Reshaping a nanobody against a Bacillota LSM domain-containing protein

The chemical problem at this site is to satisfy three kinds of surface at once: a β-strand offering backbone hydrogen bonds, a patch of hydrophobic side chains, and a rim of charged residues. The target is an LSM domain-containing protein from Bacillota, possibly one domain of it, and the binder is a nanobody. Every structure and outcome here comes from computation, with no affinity measured.

Target: MTERELFDCLGKNVKIIFKDGQILEGFCEGFDTENDNAPRKASIDIRQKNSSHCVVAFADEIEKIELTDN

Starting nanobody: QVQLVESGGGLVQAGGSLRLSCAVSGRISSSRTLGWFRQAPGKEREFVATIPWSFSTALYADSVKGRFTISRDTAKNMVFLQMNSLKIEDTALYYCAVASTPDNILFDEEEDYGYWGQGTQVTVSS

The two are predicted to dock like this:
């Protein structure tokens, strides 16, 4: 996935399909550019429903992103 | 048997940084999720961060998100926790753990982990 494609997820509910086939659904509450990360890769922050924990997912590990309705 | 040995703990001033290391030895599947937990005095052990062996995608507790980074070096069988902008409330015994099952699932519950180190102490002073 490109950095722009990740940025377009910000503020939306998404379904993420990882390159290993795992699936993550949640609200994209954050986005970091590759210059802001260590490692230097763009990322999105995904909040699963009712979770106090946050997933940081990297562009090069994502196969596909689908927008979902609330 | 699997052995986990944490290192890198110590005394640090608030706002400072530490990097914890965990050496993983023994015969364990490289498909297992690895994690860091911590236990402050008088508190239950709590989740900090977890990472799959094969991916960099990670799960963080809200209390450490943006300040801590979990990573691993698969060639060296090591897991790391980079801790920045440390706060007094980060004072705890930090444990490295490996999931009981060989799934690359982002486990965040203590009971999902079957292999534990002895812990390394982090003390943050004002």
């Amino acid at each position: 996935m490109t950095e722009r494609e990740l940025f377009d997820c910000l503020g939306k509910n998404v379904k993420i399909i990882f390159k290993d086939g795992q699936i993550l659904e949640g609200f994209c509450e954050g986005f970091d550019t590759e210059n802001d990360n260590a490692p230097r890769k763009a990322s999105i922050d995904i909040r699963q429903k009712n979770s106090s924990h946050c997933v940081v997912a990297f562009a090069d590990e994502i196969e596909k992103i689908e927008l979902t309705d609330n | 048997q699997v052995q986990l040995v944490e290192s890198g703990g110590g005394l640090v001033q608030a706002g400072g940084s530490l990097r914890l290391s965990c050496a993983v030895s023994g015969r364990i599947s490289s498909s297992r999720t690895l994690g860091w937990f911590r236990q402050a005095p008088g508190k239950e052990r709590e989740f900090v961060a977890t990472i799959p062996w094969s991916f960099s995608t990670a799960l963080y507790a809200d209390s450490v998100k943006g300040r801590f980074t979990i990573s691993r070096d698969t060639a060296k069988n090591m897991v790391f926790l980079q801790m920045n902008s440390l706060k007094i409330e980060d004072t705890a015994l930090y444990y490295c753990a490996v999931a009981s099952t060989p799934d690359n699932i982002l486990f965040d519950e203590e009971e999902d982990y079957g292999y534990w180190g002895q812990g390394t102490q982090v003390t943050v002073s004002s």

Numbering is sequential along each chain and follows no antibody scheme. In the starting model, binder Ala58 and Tyr60 pair backbone to backbone with target Val56 and Cys54. CDR2 reaches target Phe18, Asp20 and Glu61, while CDR3 meets Gln22, His53 and Val55. Framework Asp62 and Lys65 form salt bridges with target Arg47 and Asp45. All replacements are in the binder, and each variant is built on the best design so far, called the template.

1. F55I, T57R and L59P all lie in CDR2. Phe55 packs against target Phe18, Asp20 and Glu61, Thr57 touches Phe18 and Ala57 and hydrogen-bonds to Glu61, and Leu59 covers His53, Cys54 and Val55. The predicted outcome is a large loss of binding, and the template stays. No reliable pose emerges. Proline could distort the paired strand and arginine could crowd the threonine's site, but their effects cannot be separated.

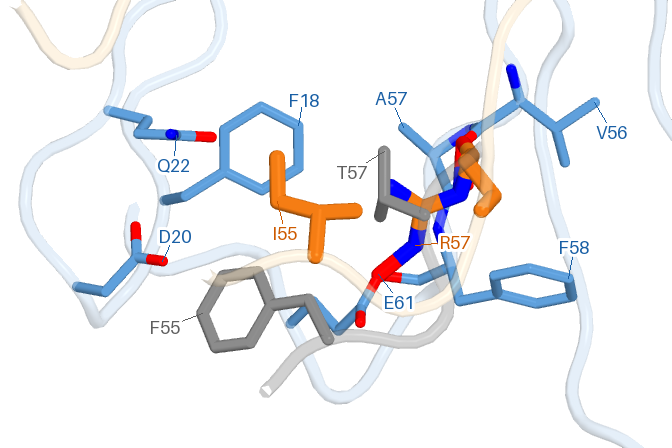
T57R and F55I near target Phe18, Asp20 and Glu61, with old side chains gray, new ones orange and target residues blue. Throughout, dashed lines are the polar contacts of just the one model drawn; the text counts only contacts that most of the models share.

2. F55V and L59N alter the same two hydrophobic contacts, and D108S changes a CDR3 aspartate that hydrogen-bonds to target His53. This variant underperforms the template in the prediction and is dropped. Binder Val55 touches only target Glu61, Asn59 hydrogen-bonds to His53 but leaves Cys54, and Ser108 keeps its bond. CDR3 also shifts, bringing Ile105 onto target Phe18. The new polar contact probably fails to repay the reduced hydrophobic packing.

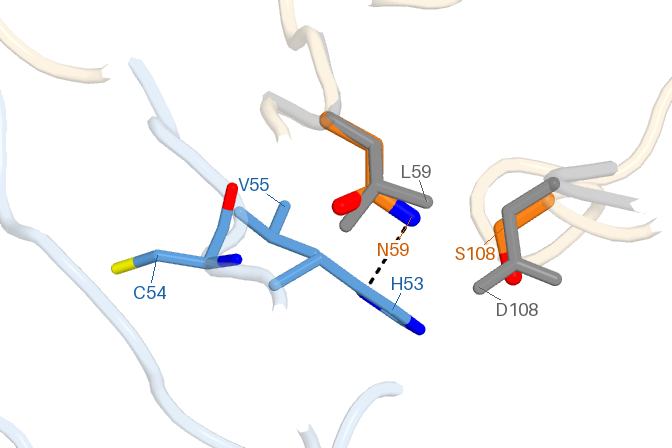
L59N and D108S beside target His53, Cys54 and Val55.

3. S56D is paired with D108S. Ser56 rests on target Phe58 and hydrogen-bonds to Glu61, while Asp108 engages His53. The pair sharply decreases predicted affinity and is not kept. The complex cannot be modelled with confidence, though a new carboxylate beside target Asp60 and Glu61 would plausibly be repelled.

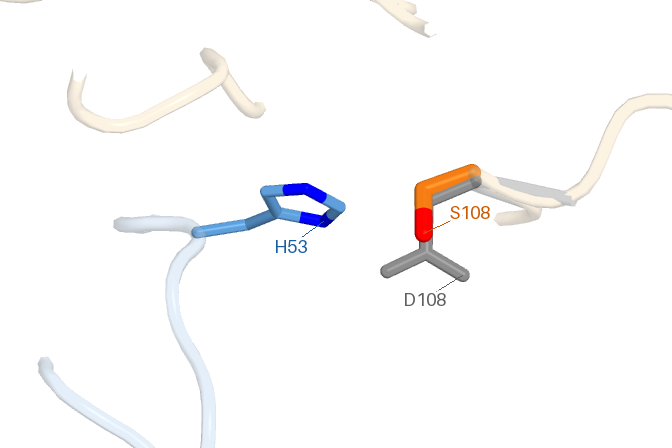
D108S near target His53, overlaid on the template pose.

4. L59K changes the leucine lying over target His53 to Val55, and N104F changes a CDR3 residue with a backbone hydrogen bond to target Gln22. Computed binding moves steeply downward, so the template holds. There is no trustworthy pose to inspect. Lysine may put a charge where a nonpolar surface is wanted, but the bulky phenylalanine could also contribute.

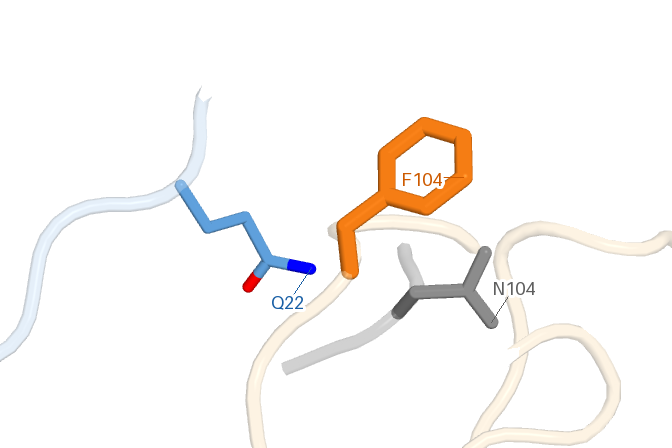
N104F near target Gln22, overlaid on the template pose.

5. F55L and S56R change CDR2 neighbours, the ring against target Phe18 and Asp20 and the hydroxyl near Glu61. The predicted outcome is a gain in binding, and this variant becomes the template. Leu55 retains all three packing partners. Arg56 keeps the backbone bond to target Glu61, touches Pro39, and forms salt bridges with Asp60 and Glu61. Binder Ser54 gains a hydrogen bond to target Asp20, and Thr57 one to the Phe58 backbone, while Asn104 loses its bond to Gln22. Charge complementarity is an attractive explanation, although the leucine may share the credit.

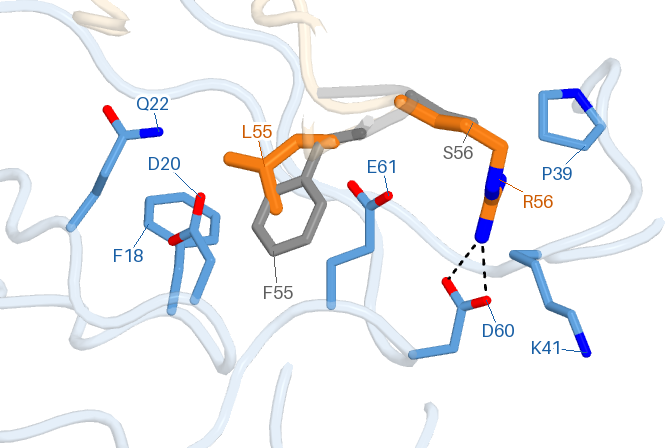
S56R and F55L among target Phe18, Asp20, Pro39, Asp60 and Glu61.

6. T57S, A58G and I105D come next. Thr57 bonds to target Phe58 and Glu61, Ala58 pairs with Val56, and Ile105 of CDR3 now packs on Phe18, its backbone bonded to Gln22. The variant is predicted to fall far short of the template, which remains. Ser57 and Gly58 preserve the hydrogen bonds, but Asp105 makes no stable contact, and binder Leu106 leaves target Gln48. A carboxylate is probably a poor partner for the Phe18 ring, and glycine may loosen the strand.

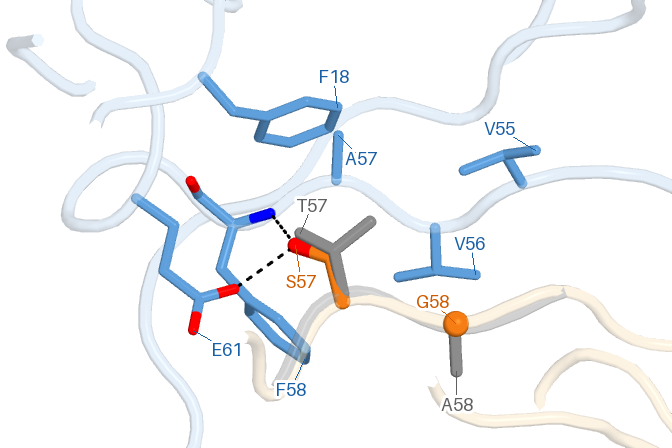
T57S and A58G along target Phe18, Val56, Phe58 and Glu61.

7. R56S, A58S and I105G alter the arginine bridging target Asp60 and Glu61, the alanine paired with Val56, and the isoleucine on Phe18. Together they greatly reduce predicted affinity and are discarded. The model finds no convincing arrangement. Serine cannot form the salt bridges and glycine has no side chain to pack, so two anchors are probably weakened at once.

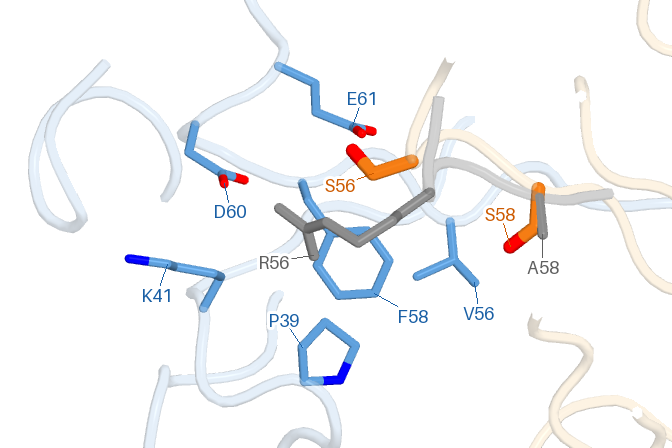
R56S and A58S near target Val56, Asp60 and Glu61, overlaid on the template pose.

8. S54L changes the CDR2 serine that hydrogen-bonds to target Asp20, while A58T and I105G revisit the partners of target Val56 and Phe18. Predicted binding heads far downward, leaving the template in place. The docking is too uncertain to read. Leucine's side chain cannot bond to a carboxylate, which offers one possible cause alongside the missing isoleucine.

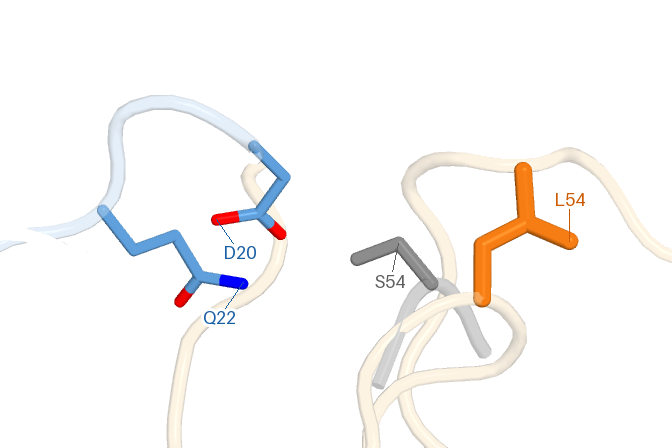
S54L near target Asp20 and Gln22, overlaid on the template pose.

9. S54N, L55E and I105L change the serine at target Asp20 and two side chains packed against target Phe18. The computed result is a heavy loss of binding, and none is retained. Without a dependable pose I can only infer a cause, and the likeliest is glutamate placed between the acidic target residues Asp20 and Glu61.

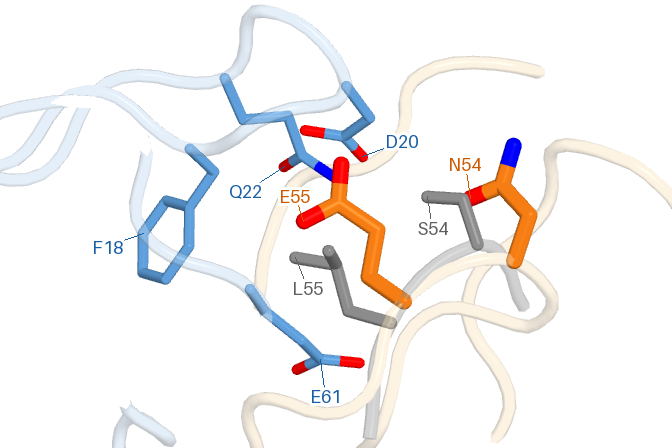
L55E and S54N near target Phe18, Asp20 and Glu61, overlaid on the template pose.

10. P52W, L55V and A58M all fall in CDR2, where Pro52 grazes target Gln22, Leu55 packs on Phe18, and Ala58 pairs with Val56. This binder does far worse than the template in the prediction and is set aside. Its placement is unresolved. Tryptophan and methionine add bulk that may disturb the loop, and valine fell short of target Phe18 in variant 2.

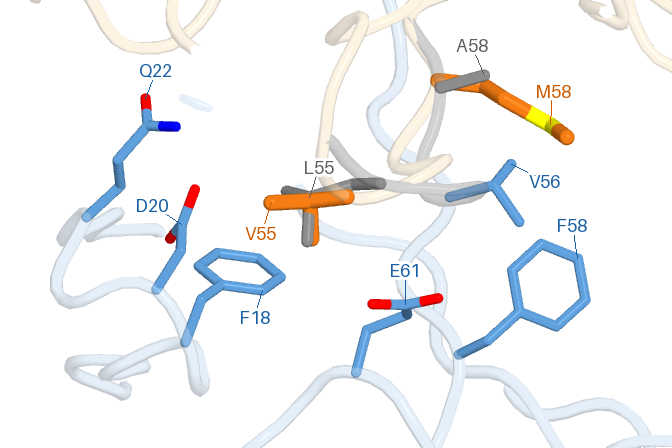
L55V and A58M near target Phe18, Asp20, Val56 and Glu61.

11. L55F restores the original ring against target Phe18, and D108T changes the aspartate bonded to target His53. Predicted affinity decreases markedly, so the template is unchanged. No credible complex is obtained, and the known contacts do not explain why, since phenylalanine fitted the starting design. It may suit the loop less well beside Arg56, or the threonine may be responsible.

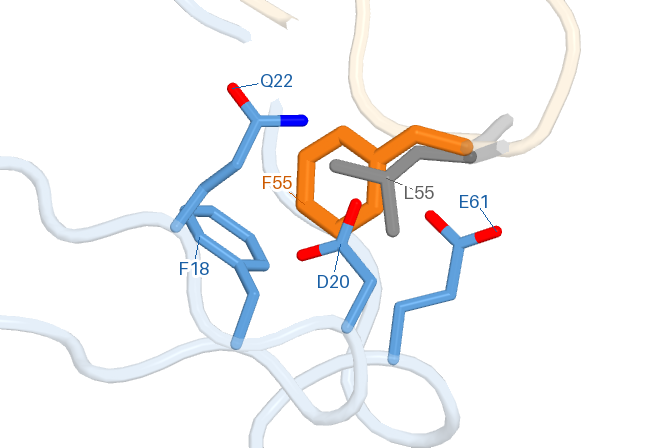
L55F near target Phe18, Asp20 and Glu61, overlaid on the template pose.

12. L55G removes the side chain lying on target Phe18, Asp20 and Glu61, and L106I changes a CDR3 leucine touching target Gln48. The direction of computed binding is strongly downward, and the variant is left behind. The pose is indeterminate. Glycine, which gives up packing and adds flexibility, seems a likelier cause than the exchange of leucine for its isomer.

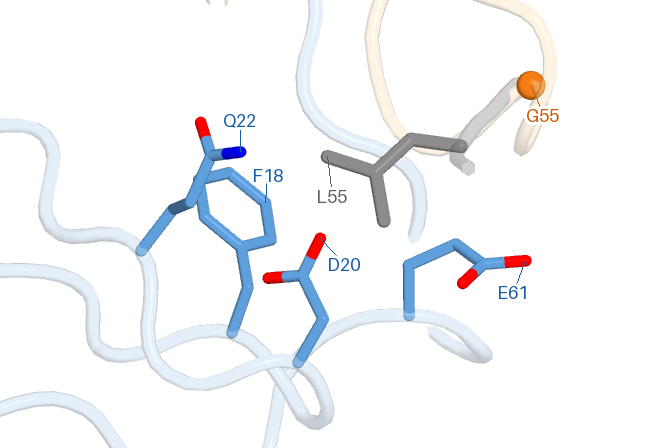
L55G near target Phe18, Asp20 and Glu61.

13. R56K alters the residue bridging target Asp60 and Glu61, and L106T the one against target Gln48. The predicted outcome is a large loss of binding, and both original residues stay. No secure pose is found. Lysine keeps the charge but lacks the broad guanidinium group, which may be needed to span two carboxylates. The smaller, more polar threonine could equally be at fault.

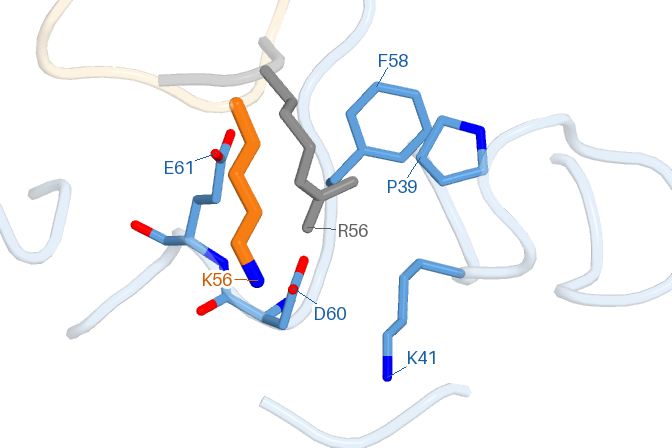
R56K near target Pro39, Asp60 and Glu61, overlaid on the template pose.

14. S54K, L59E and I105F change the partners of target Asp20, the His53 to Val55 stretch, and Phe18, respectively. The variant badly underperforms the template in the calculation and goes no further. Its binding mode is unclear. Glutamate, like lysine earlier, puts a charge at binder position 59, and the larger side chains at 54 and 105 may not fit.

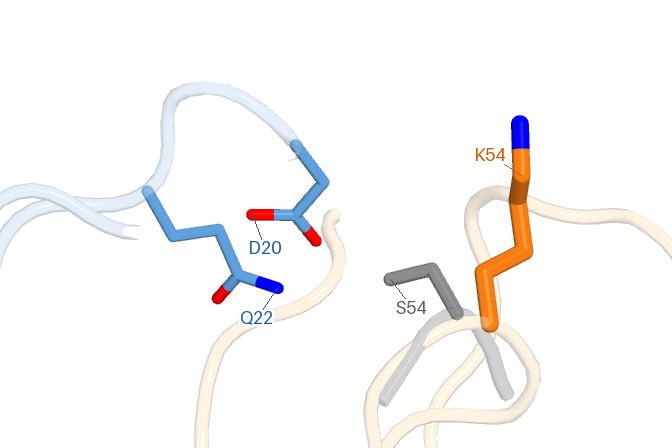
S54K near target Asp20 and Gln22, overlaid on the template pose.

15. T57S, D103P and D108S span two loops. Thr57 packs on target Phe18 and Ala57 and bonds to Phe58 and Glu61, Asp103 in CDR3 only brushes Gln22, and Asp108 bonds to His53. The changes increase predicted affinity, making this the new template. Ser57 loses the Ala57 contact but keeps every hydrogen bond, while Pro103 and Ser108 scarcely meet the target. The contacts therefore do not account for the gain. Proline may stiffen CDR3, and shedding two negative charges may suit an acidic target. The result also suggests that T57S and D108S were not the main problem in earlier variants.

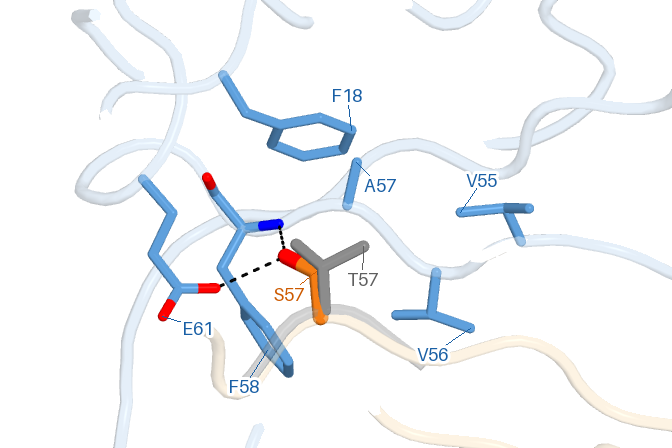
T57S near target Phe18, Ala57, Phe58 and Glu61.

16. S54F changes the serine bonded to target Asp20, and P103S the proline at the margin of target Gln22. Predicted binding goes sharply downward, and the template stands. The model yields no firm pose. Phenylalanine trades a small hydrogen-bond donor for a large ring, and losing proline may relax CDR3.

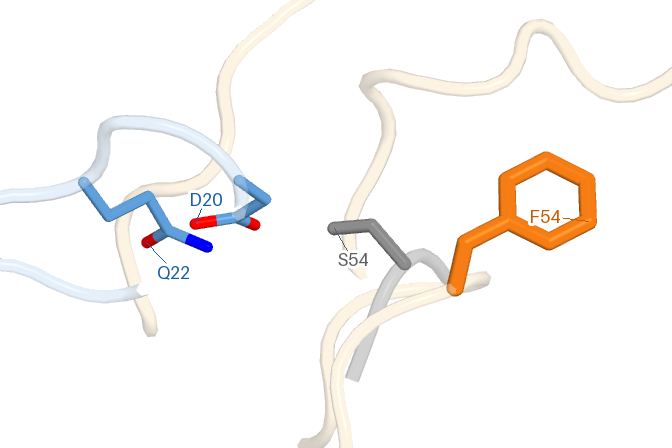
S54F near target Asp20 and Gln22, overlaid on the template pose.

17. L55N, A58G and P103A alter the leucine on target Phe18 and Asp20, the alanine paired with Val56, and the proline near Gln22. The modelled outcome is a large loss of binding, so these are not adopted. Asn55 touches only target Glu61, Gly58 keeps its backbone bond, and Ala103 has no lasting contact. Binder Ser57 also loses both bonds to target Glu61, suggesting that poorer packing or a looser strand unsettles the neighbouring polar network.

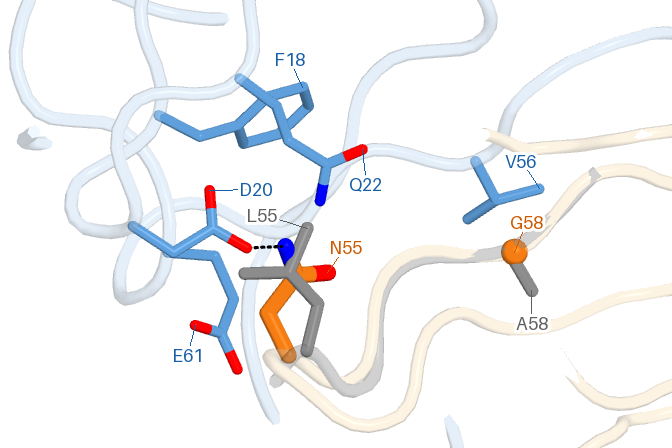
L55N and A58G near target Phe18, Asp20, Val56 and Glu61.

The best design is variant 15, carrying F55L, S56R, T57S, D103P and D108S. Its interface is modelled with confidence, and its predicted binding is far better than that of the starting nanobody.

Final nanobody: QVQLVESGGGLVQAGGSLRLSCAVSGRISSSRTLGWFRQAPGKEREFVATIPWSLRSALYADSVKGRFTISRDTAKNMVFLQMNSLKIEDTALYYCAVASTPPNILFSEEEDYGYWGQGTQVTVSS

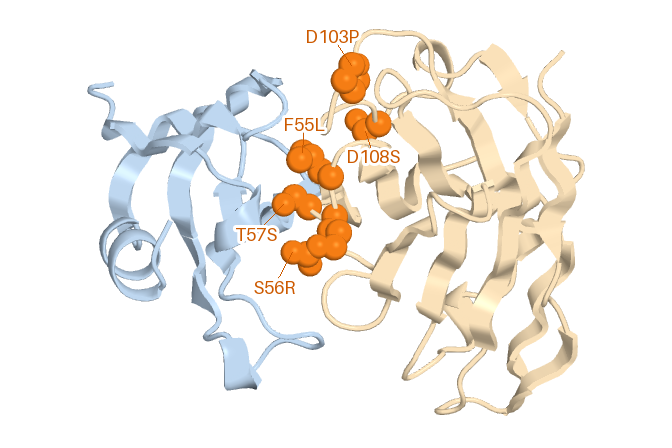
The final complex, with the target pale blue, the binder pale orange, and side chains that differ from the start as orange spheres.

Because replacements always came in groups, the preferences at single positions remain inferences. The predictions favor a binder that pairs Ala58 and Tyr60 with the target strand and keeps the framework salt bridges from Asp62 and Lys65. They favor aliphatic side chains over the hydrophobic patch, with binder Leu55 and Ile105 on target Phe18, Leu59 along His53 to Val55, and Leu106 against Leu24 and Gln48. At the acidic rim they favor arginine at binder position 56, reaching target Asp60 and Glu61, flanked by small hydroxyl residues at 54 and 57. Proline at 103 and serine at 108 are compatible with the best result, though they contribute little direct contact. The changes to avoid, on this computed evidence, are acidic residues at binder positions 55 and 56, charge at 59 or 105, bulk at 54 or 57, and glycine in place of the side chains that pack or hold the strand.